# Changing side chains in a minibinder against a HEPN domain protein

The target is a HEPN domain-containing protein from Synechococcales.

Target sequence: MRPIATACCSMANPEATRLLRIARRDLKMARRLLDPDVEEPSWGWAAQQCLEKTLKAWLHSRGVQPPATHDIARLLLLLQKAGVDITELKPLRAFSTFAVQCRYDDDPGELGLDRAAWCNRAEALIEQVEIQIV

Starting binder sequence: MSIYQELNREVFEIADMNISSEEQDKLFLEAFIKYGKKATPEQRKIILDAMYKMFFDVDKEELKKIFERRVK

The predicted pose of the binder on its target:
């Protein structure tokens, strides 16, 4: 029997749809945190939340139950195992080292990240995943 | 700035470069080795664990051998 994913409707992926809606709210928060008076870790947390939920939505759309993890690199590995070409997604691995710094540095400081550029990359990823679950 | 901050800053700079995936992986590897050389033995364990995550498609034992040989 052949799967009819596209022919059913977008509601055939309700958990992926829910996660993408939440990811867009996280993106909206990350864009509000572009304010230079906001410390970078607060922005980084929102951006990571957005990316995490987007990747988990992608896994759901591939029939994979995402684990309860915050590790972007692990989510990318699972997508790769599910047959997704992750070549253009590999730069997202940088958020895994962000977590190491926060965990092992009691005063992590600021890296001077281009927060707007990362928000734009996150939005592009959401759009890419939205197309695949429609 | 801690050794972890310096590594993380360099990793994000590399991630932001407009370069091929293969060149990016090369630069990531060199960054981990560079900071592994500066690290204490305990810090090297933490850096190596992060390296396992970054290069998740490379065999861990092979990656460990490369790291330990290059860091000395």
């Amino acid at each position: 029997m052949r799967p009819i994913a596209t022919a059913c409707c977008s509601m055939a992926n309700p958990e992926a749809t829910r996660l993408l809606r939440i990811a867009r709210r996280d993106l909206k928060m990350a864009r509000r945190l572009l304010d230079p008076d906001v410390e970078e870790p607060s922005w980084g947390w929102a951006a990571q939340q957005c990316l995490e939920k987007t990747l988990k939505a992608w896994l759901h759309s591939r029939g994979v139950q995402p684990p309860a993890t915050h590790d972007i690199a692990r989510l990318l590995l699972l997508l790769q195992k599910a047959g997704v070409d992750i070549t253009e997604l590999k730069p997202l691995r940088a958020f895994s080292t962000f977590a190491v710094q926060c965990r092992y540095d009691d005063d992590p400081g600021e890296l001077g990240l281009d927060r707007a550029a990362w928000c734009n990359r996150a939005e592009a990823l959401i759009e890419q995943v939205e197309i695949q679950i429609v | 700035m801690s050794i972890y901050q310096e590594l993380n800053r360099e990793v994000f700079e590399i991630a932001d470069m407009n370069i091929s995936s293969e060149e990016q992986d090369k630069l990531f590897l060199e960054a981990f080795i560079k900071y592994g050389k500066k690290a204490t033995p305990e810090q090297r364990k933490i850096i190596l664990d992060a390296m396992y995550k970054m290069f998740f498609d490379v065999d861990k034992e092979e990656l460990k051998k490369i790291f330990e040989r290059r860091v000395k």

Every structure and every effect described here is a computed prediction, not a measurement.

## 1. D16E and D49E

As a result of D16E and D49E, predicted affinity for the target rises greatly over the starting design. In binder helix 1, D16 forms a salt bridge with target R121, whereas the longer E16 hydrogen-bonds to target W118 and the D114 backbone. The backbone of binder A15 now engages R121. In helix 3, D49 has no steady partner, but E49 reaches target R103, and binder K53 gains a salt bridge to target D71.

Extra reach with the same charge plausibly helps, though neither change is tested alone. This mutant becomes the parent, the design on which further changes are made.

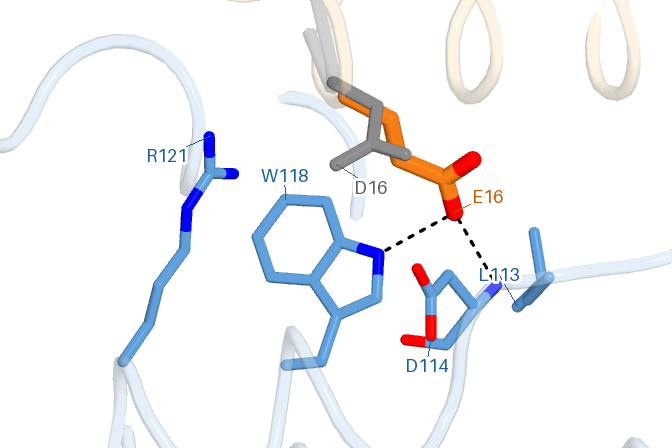
D16E beside target D114, W118 and R121, with the old side chain gray, the new one orange and target residues blue. In every panel, a dashed line is a polar contact in that particular model; the text counts only contacts that most of the models share.

## 2. Q5R and S21K

Of the parent and the Q5R, S21K mutant, the better predicted binder is the parent. In helix 1, Q5 hydrogen-bonds to the target backbone at D107 and P108, while R5 shifts along that loop to E110. In helix 2, S21 only grazes the target, and K21 adds a salt bridge to target E88. Binder A15 loses its bond to target R121. The new contacts apparently do not repay those lost.

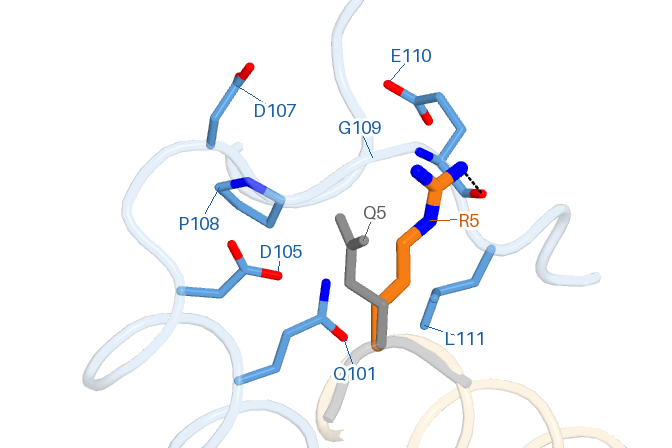
Q5R with target Q101, D107, P108, G109 and E110.

## 3. F12R and D57N

F12R and D57N leave the design a far weaker binder in the prediction, with no reliable placement on the target. In the parent, F12 of helix 1 nestles among target A94, F95, F98, L111, L113 and W118, while loop residue D57 hardly meets the target. Putting a charge into that hydrophobic patch is the likelier cause, although the changes are not separated.

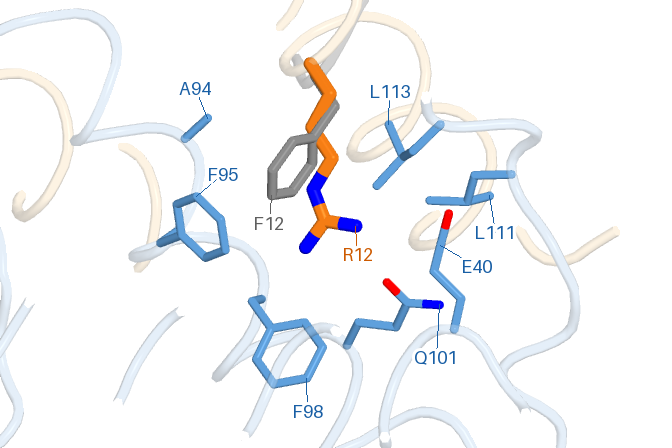
F12R with target A94, F95, F98, L111 and L113.

## 4. Q24Y and M54Y

Relative to the parent, Q24Y with M54Y is predicted to be detrimental to binding. In helix 2, Y24 still lies against target P91 but lacks the hydrogen bond from Q24 to target R93. In helix 3, Y54 keeps the methionine's contacts with target R93 and T97 and adds A94. Binder K53 loses its salt bridge to target D71. The bulky rings may add surface at the expense of polar pairing.

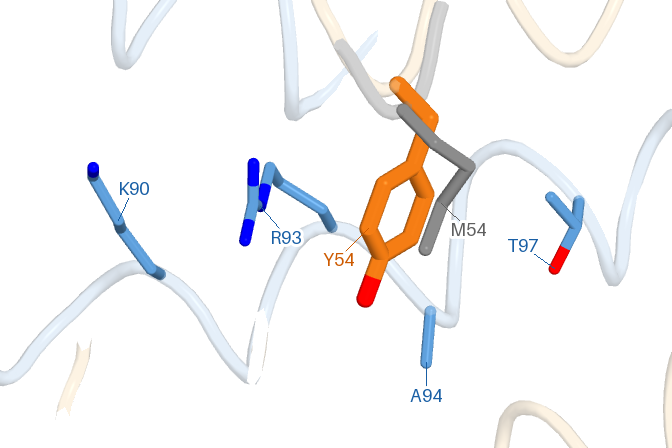
M54Y with target K90, R93, A94 and T97.

## 5. F12V and E16I

Put simply, F12V and E16I are expected to make this binder stick far less tightly. No dependable complex emerges, so any explanation rests on the parent. Valine is probably too small to cover the hydrophobic patch under binder F12, and isoleucine cannot supply the side-chain hydrogen bonds from E16 to target D114 and W118.

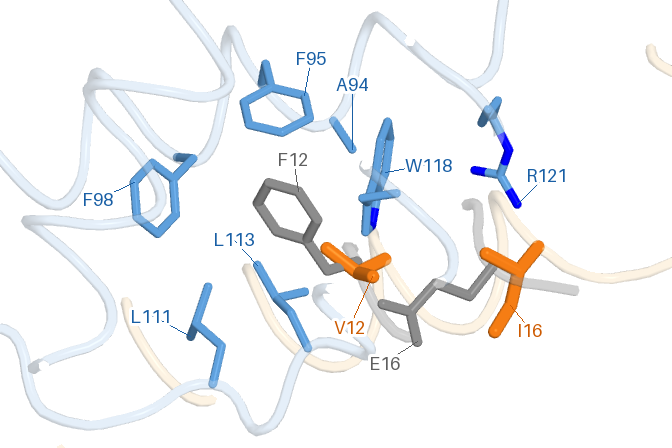
F12V and E16I with target F95, F98, L113, W118 and R121.

## 6. A15R

As a result of A15R, much of the predicted affinity is lost, and the binder's position becomes uncertain. In the parent, A15 of helix 1 rests against target P91 and W118, with its backbone bonded to target R121. So close an approach probably leaves no room for arginine, whose charge may also repel R121.

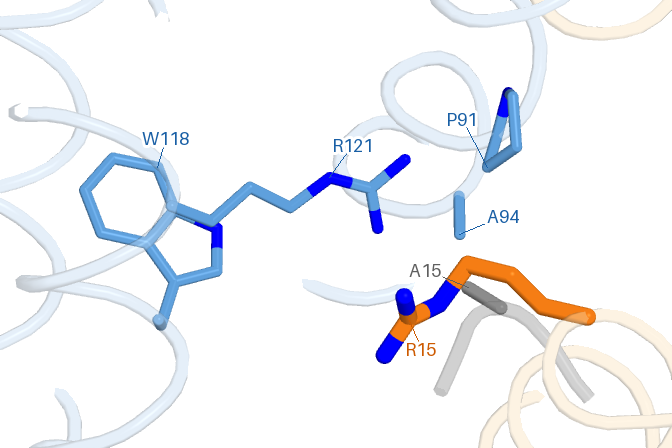
A15R with target P91, A94, W118 and R121.

## 7. Q5I and M54R

Between the parent and the Q5I, M54R mutant, the parent is by far the better predicted binder. The mutant cannot be placed with confidence. Isoleucine lacks the amide through which binder Q5 holds the target's loop backbone, and R54 would put a positive charge beside target R93. Either could be responsible.

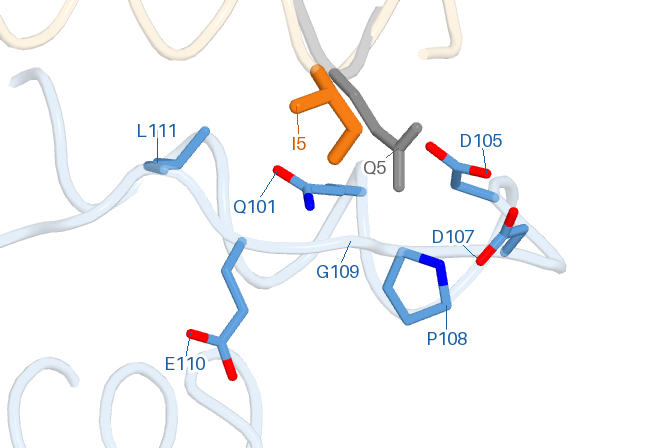
Q5I with target Q101, D105, D107 and P108.

## 8. Y4L and R9K

Y4L and R9K leave the design a stronger predicted binder. Both old residues, in helix 1, only brush the target. Now L4 sits against target Q101, and K9 lies on target L111 and hydrogen-bonds to its backbone. Binder E49, A50 and K53 also gain packing, while S2 and Q24 lose contacts with target D105 and P91. The less bulky side chains may let the helices settle more snugly. Both changes pass into the new parent.

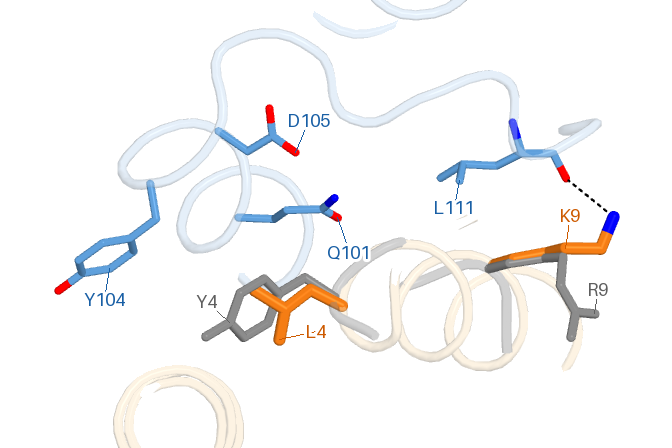
Y4L and R9K with target Q101, Y104, D105 and L111.

## 9. K9M

Compared with the parent, K9M is predicted to harm binding. Methionine still touches target L111 but has no amino group to bond to its backbone. Since the two side chains are similar in length, the polar tip seems to be what matters.

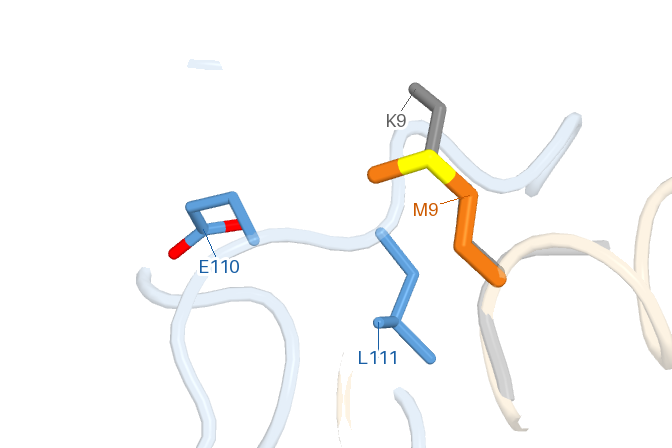
K9M with target E110 and L111.

## 10. K53E

In short, K53E makes the modelled binder hold the target much less tightly. In helix 3, K53 lies across target S96 and V100 and forms a salt bridge with target D71. E53 places a negative charge near that aspartate, probably turning attraction into repulsion. Binder L4, Q5 and F12 also lose some packing.

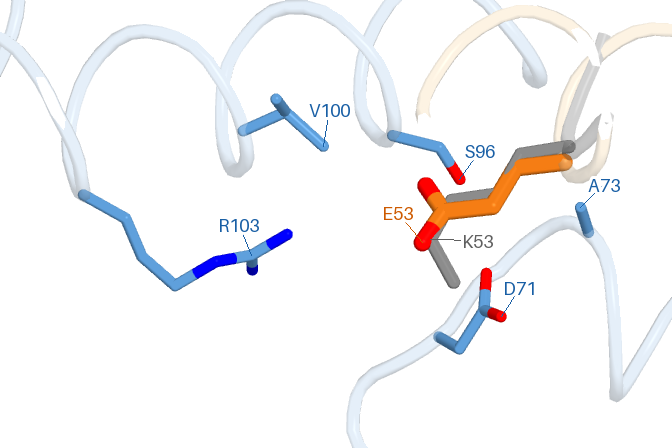
K53E with target D71, S96 and V100.

## 11. A15M and M54V

With A15M and M54V, computed affinity falls sharply, and no trustworthy bound arrangement is found. Methionine may crowd target P91 and W118, where binder A15 fits closely, while valine shortens the side chain lying on target R93. A15R casts suspicion on position 15, but this mutant alone cannot assign the blame.

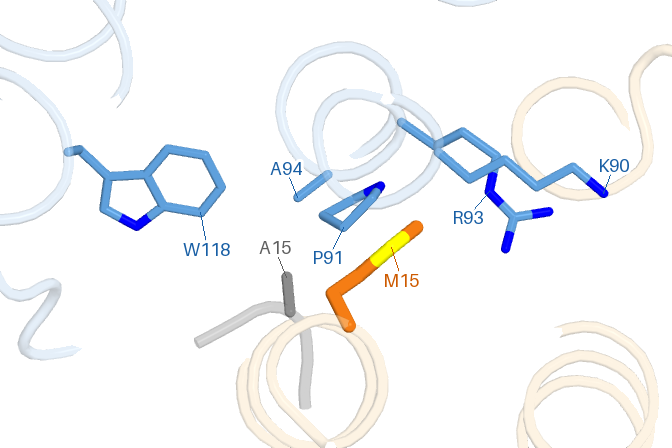
A15M with target P91, A94 and W118.

## 12. F56V

Of the parent and the F56V mutant, the parent is expected to bind better. From a binder loop, F56 reaches target A73, L76, L77, I86 and R93. Valine keeps A73 and L77 and picks up target R74, but gives up the rest. It probably underfills this largely hydrophobic site.

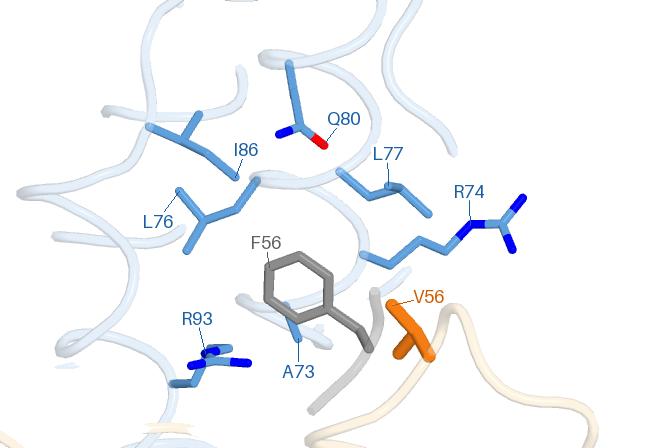
F56V with target A73, R74, L76, L77, I86 and R93.

## 13. M54V

M54V on its own leaves the design a stronger binder by prediction. Like methionine, V54 rests on target R93 and hydrogen-bonds to it through the binder backbone. Binder Q24 gains contacts with target P91 and R93, so the compact side chain may help indirectly. This mutant becomes the parent, and it points to A15M as the damaging change in mutant 11.

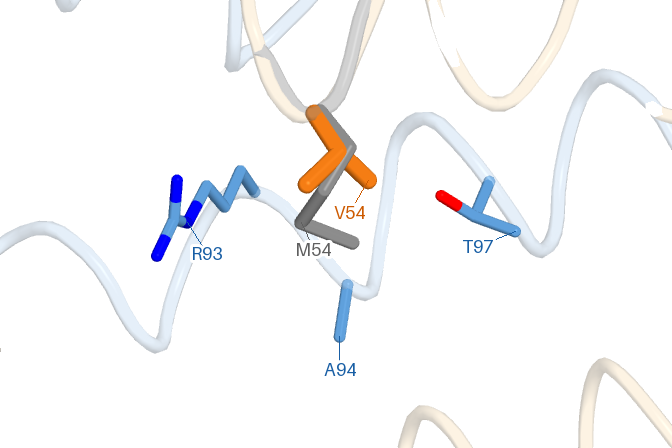
M54V with target R93, A94 and T97.

## 14. Q24H and D25Q

Relative to the parent, Q24H with D25Q is predicted to be very detrimental to binding. In helix 2, D25 forms salt bridges with target K90 and R93, whereas neutral Q25 keeps only a hydrogen bond to R93. H24 scarcely reaches target P91 and R93, the partners of Q24. Lost charge pairing is a plausible cause, though H24 may contribute.

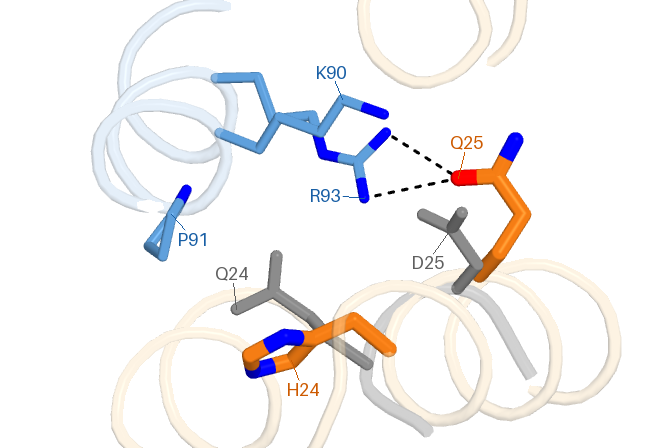
Q24H and D25Q with target K90, P91 and R93.

## 15. F56I

Put simply, F56I is predicted to loosen the binder's hold greatly. Of the target residues around the phenylalanine, isoleucine touches only A73, and binder A15 loses its bond to target R121. Together with F56V, this suggests that hydrophobicity alone is not enough and that the site needs the ring's reach or flat shape.

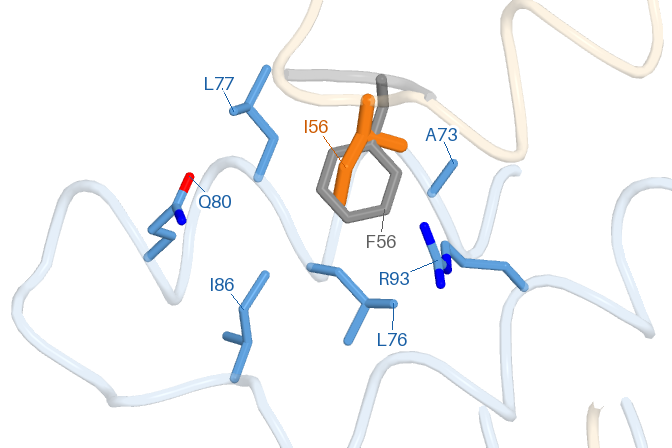
F56I with target A73, L76, L77, I86 and R93.

## 16. V54E

As a result of V54E, modelled affinity drops steeply. Yet E54 keeps the valine's contacts and adds a salt bridge to target R93 and a hydrogen bond to target T97. Only the packing of binder Q24 on target P91 is lost, so the contacts do not explain the drop. One possibility is that stripping water from the carboxylate costs more than its new bonds return.

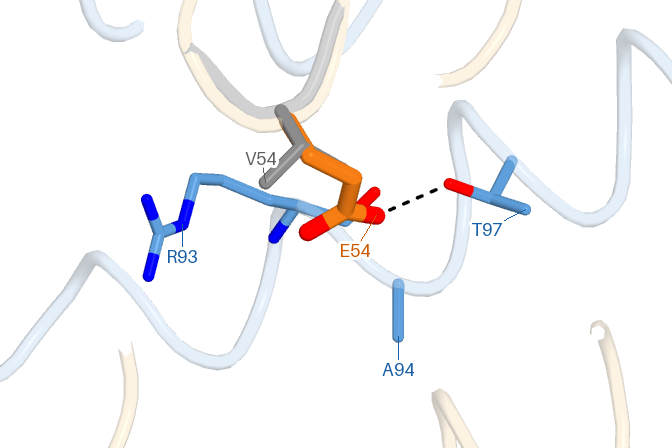
V54E with target R93, A94 and T97.

## 17. D25E

Between the parent and the D25E mutant, the prediction strongly favors the parent as a binder. E25 keeps the salt bridge to target R93 but loses the one to target K90. Binder K9 and A15 also lose their hydrogen bonds to the target. With charge unchanged, the shorter aspartate seems better placed to serve both basic residues.

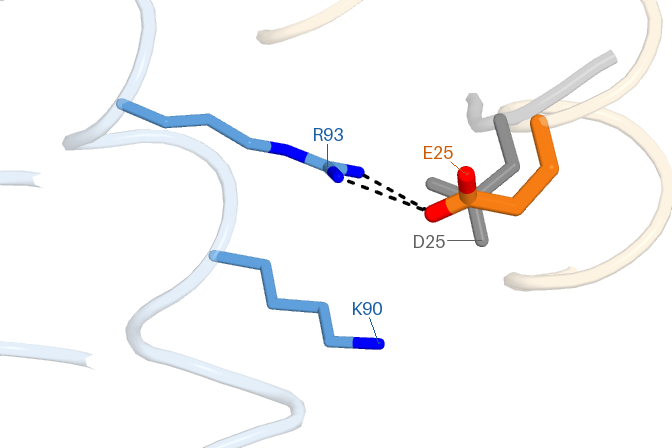
D25E with target K90 and R93.

## 18. S2H and A15Y

S2H and A15Y leave a much weaker predicted binder, without a credible bound position. Histidine may disturb the hydrogen bond from S2, near the binder's N terminus, to target D105. However, mutant 8 improves despite losing that bond, so crowding of target P91 and W118 by tyrosine is the likelier explanation.

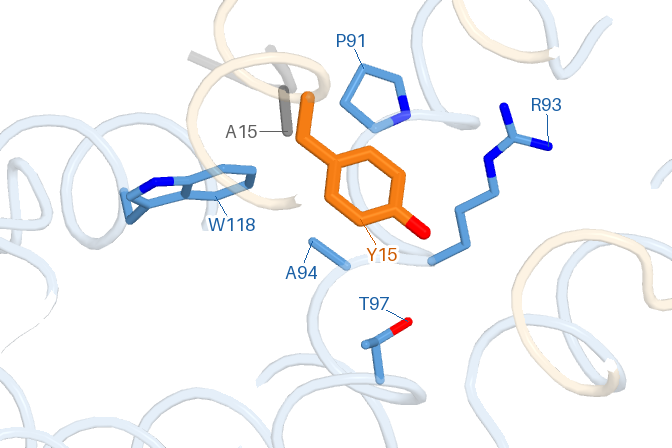
A15Y with target P91, A94 and W118.

## 19. F28L

Relative to the parent, F28L is predicted to benefit binding. In helix 2, F28 leans on target R93, which L28 only skims. Binder N8 gains a hydrogen bond to target T97, while Q24 loses its contacts with target P91 and R93. These contacts do not clearly account for the gain. The change is kept.

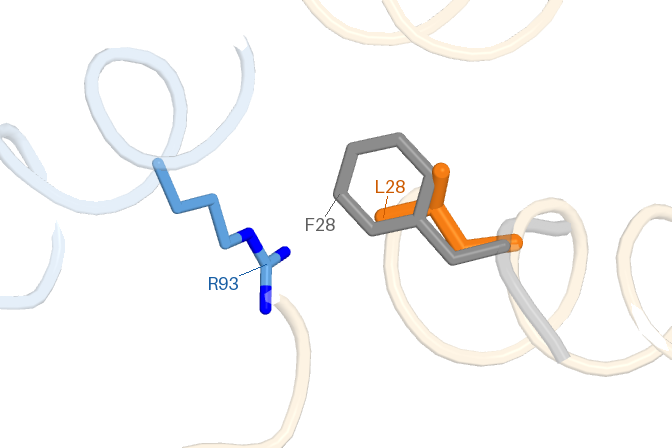
F28L with target R93.

## The resulting design

Mutant 19 is the best of the series. It carries Y4L, R9K, D16E, F28L, D49E and M54V, and is predicted to bind far better than the start, with a confidently modelled interface.

Final binder sequence: MSILQELNKEVFEIAEMNISSEEQDKLLLEAFIKYGKKATPEQRKIILEAMYKVFFDVDKEELKKIFERRVK

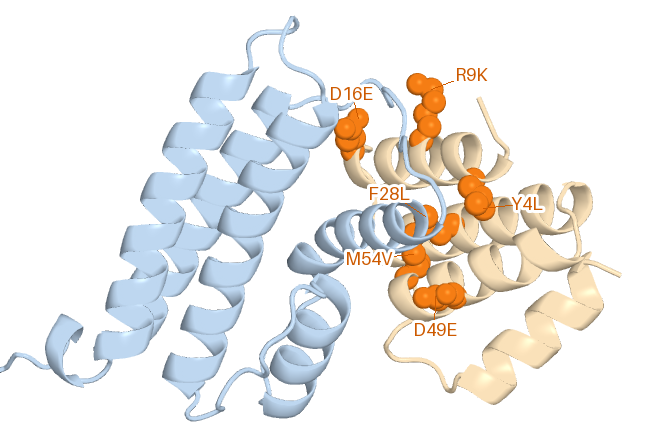
The whole final complex, with the target pale blue, the binder pale orange and side chains that differ from the start as orange spheres.

## What this target wants from a binder

The predictions favor phenylalanine at binder positions 12 and 56. F12 covers the hydrophobic patch around target F95, F98 and W118, and F56 fills the site around target L76, L77 and I86. They also favor alanine at position 15, since every mutant with a larger residue there fares far worse.

Around these positions, they favor charges of the right sign and reach: binder D25 for target K90 and R93, and binder K53 for target D71. Binder E16, near target W118, and E49, facing target R103, are favored as a pair. Binder Q5 and K9 supply hydrogen bonds to the target's loop backbone. Modest hydrophobic side chains suit positions 28 and 54, and L4 is favored in company with K9.

The predictions argue against bulk at binder position 15, a small or charged replacement at 12, valine or isoleucine at 56, a nonpolar tip at 9, and glutamate at 25, 53 or 54, even where it forms a new salt bridge.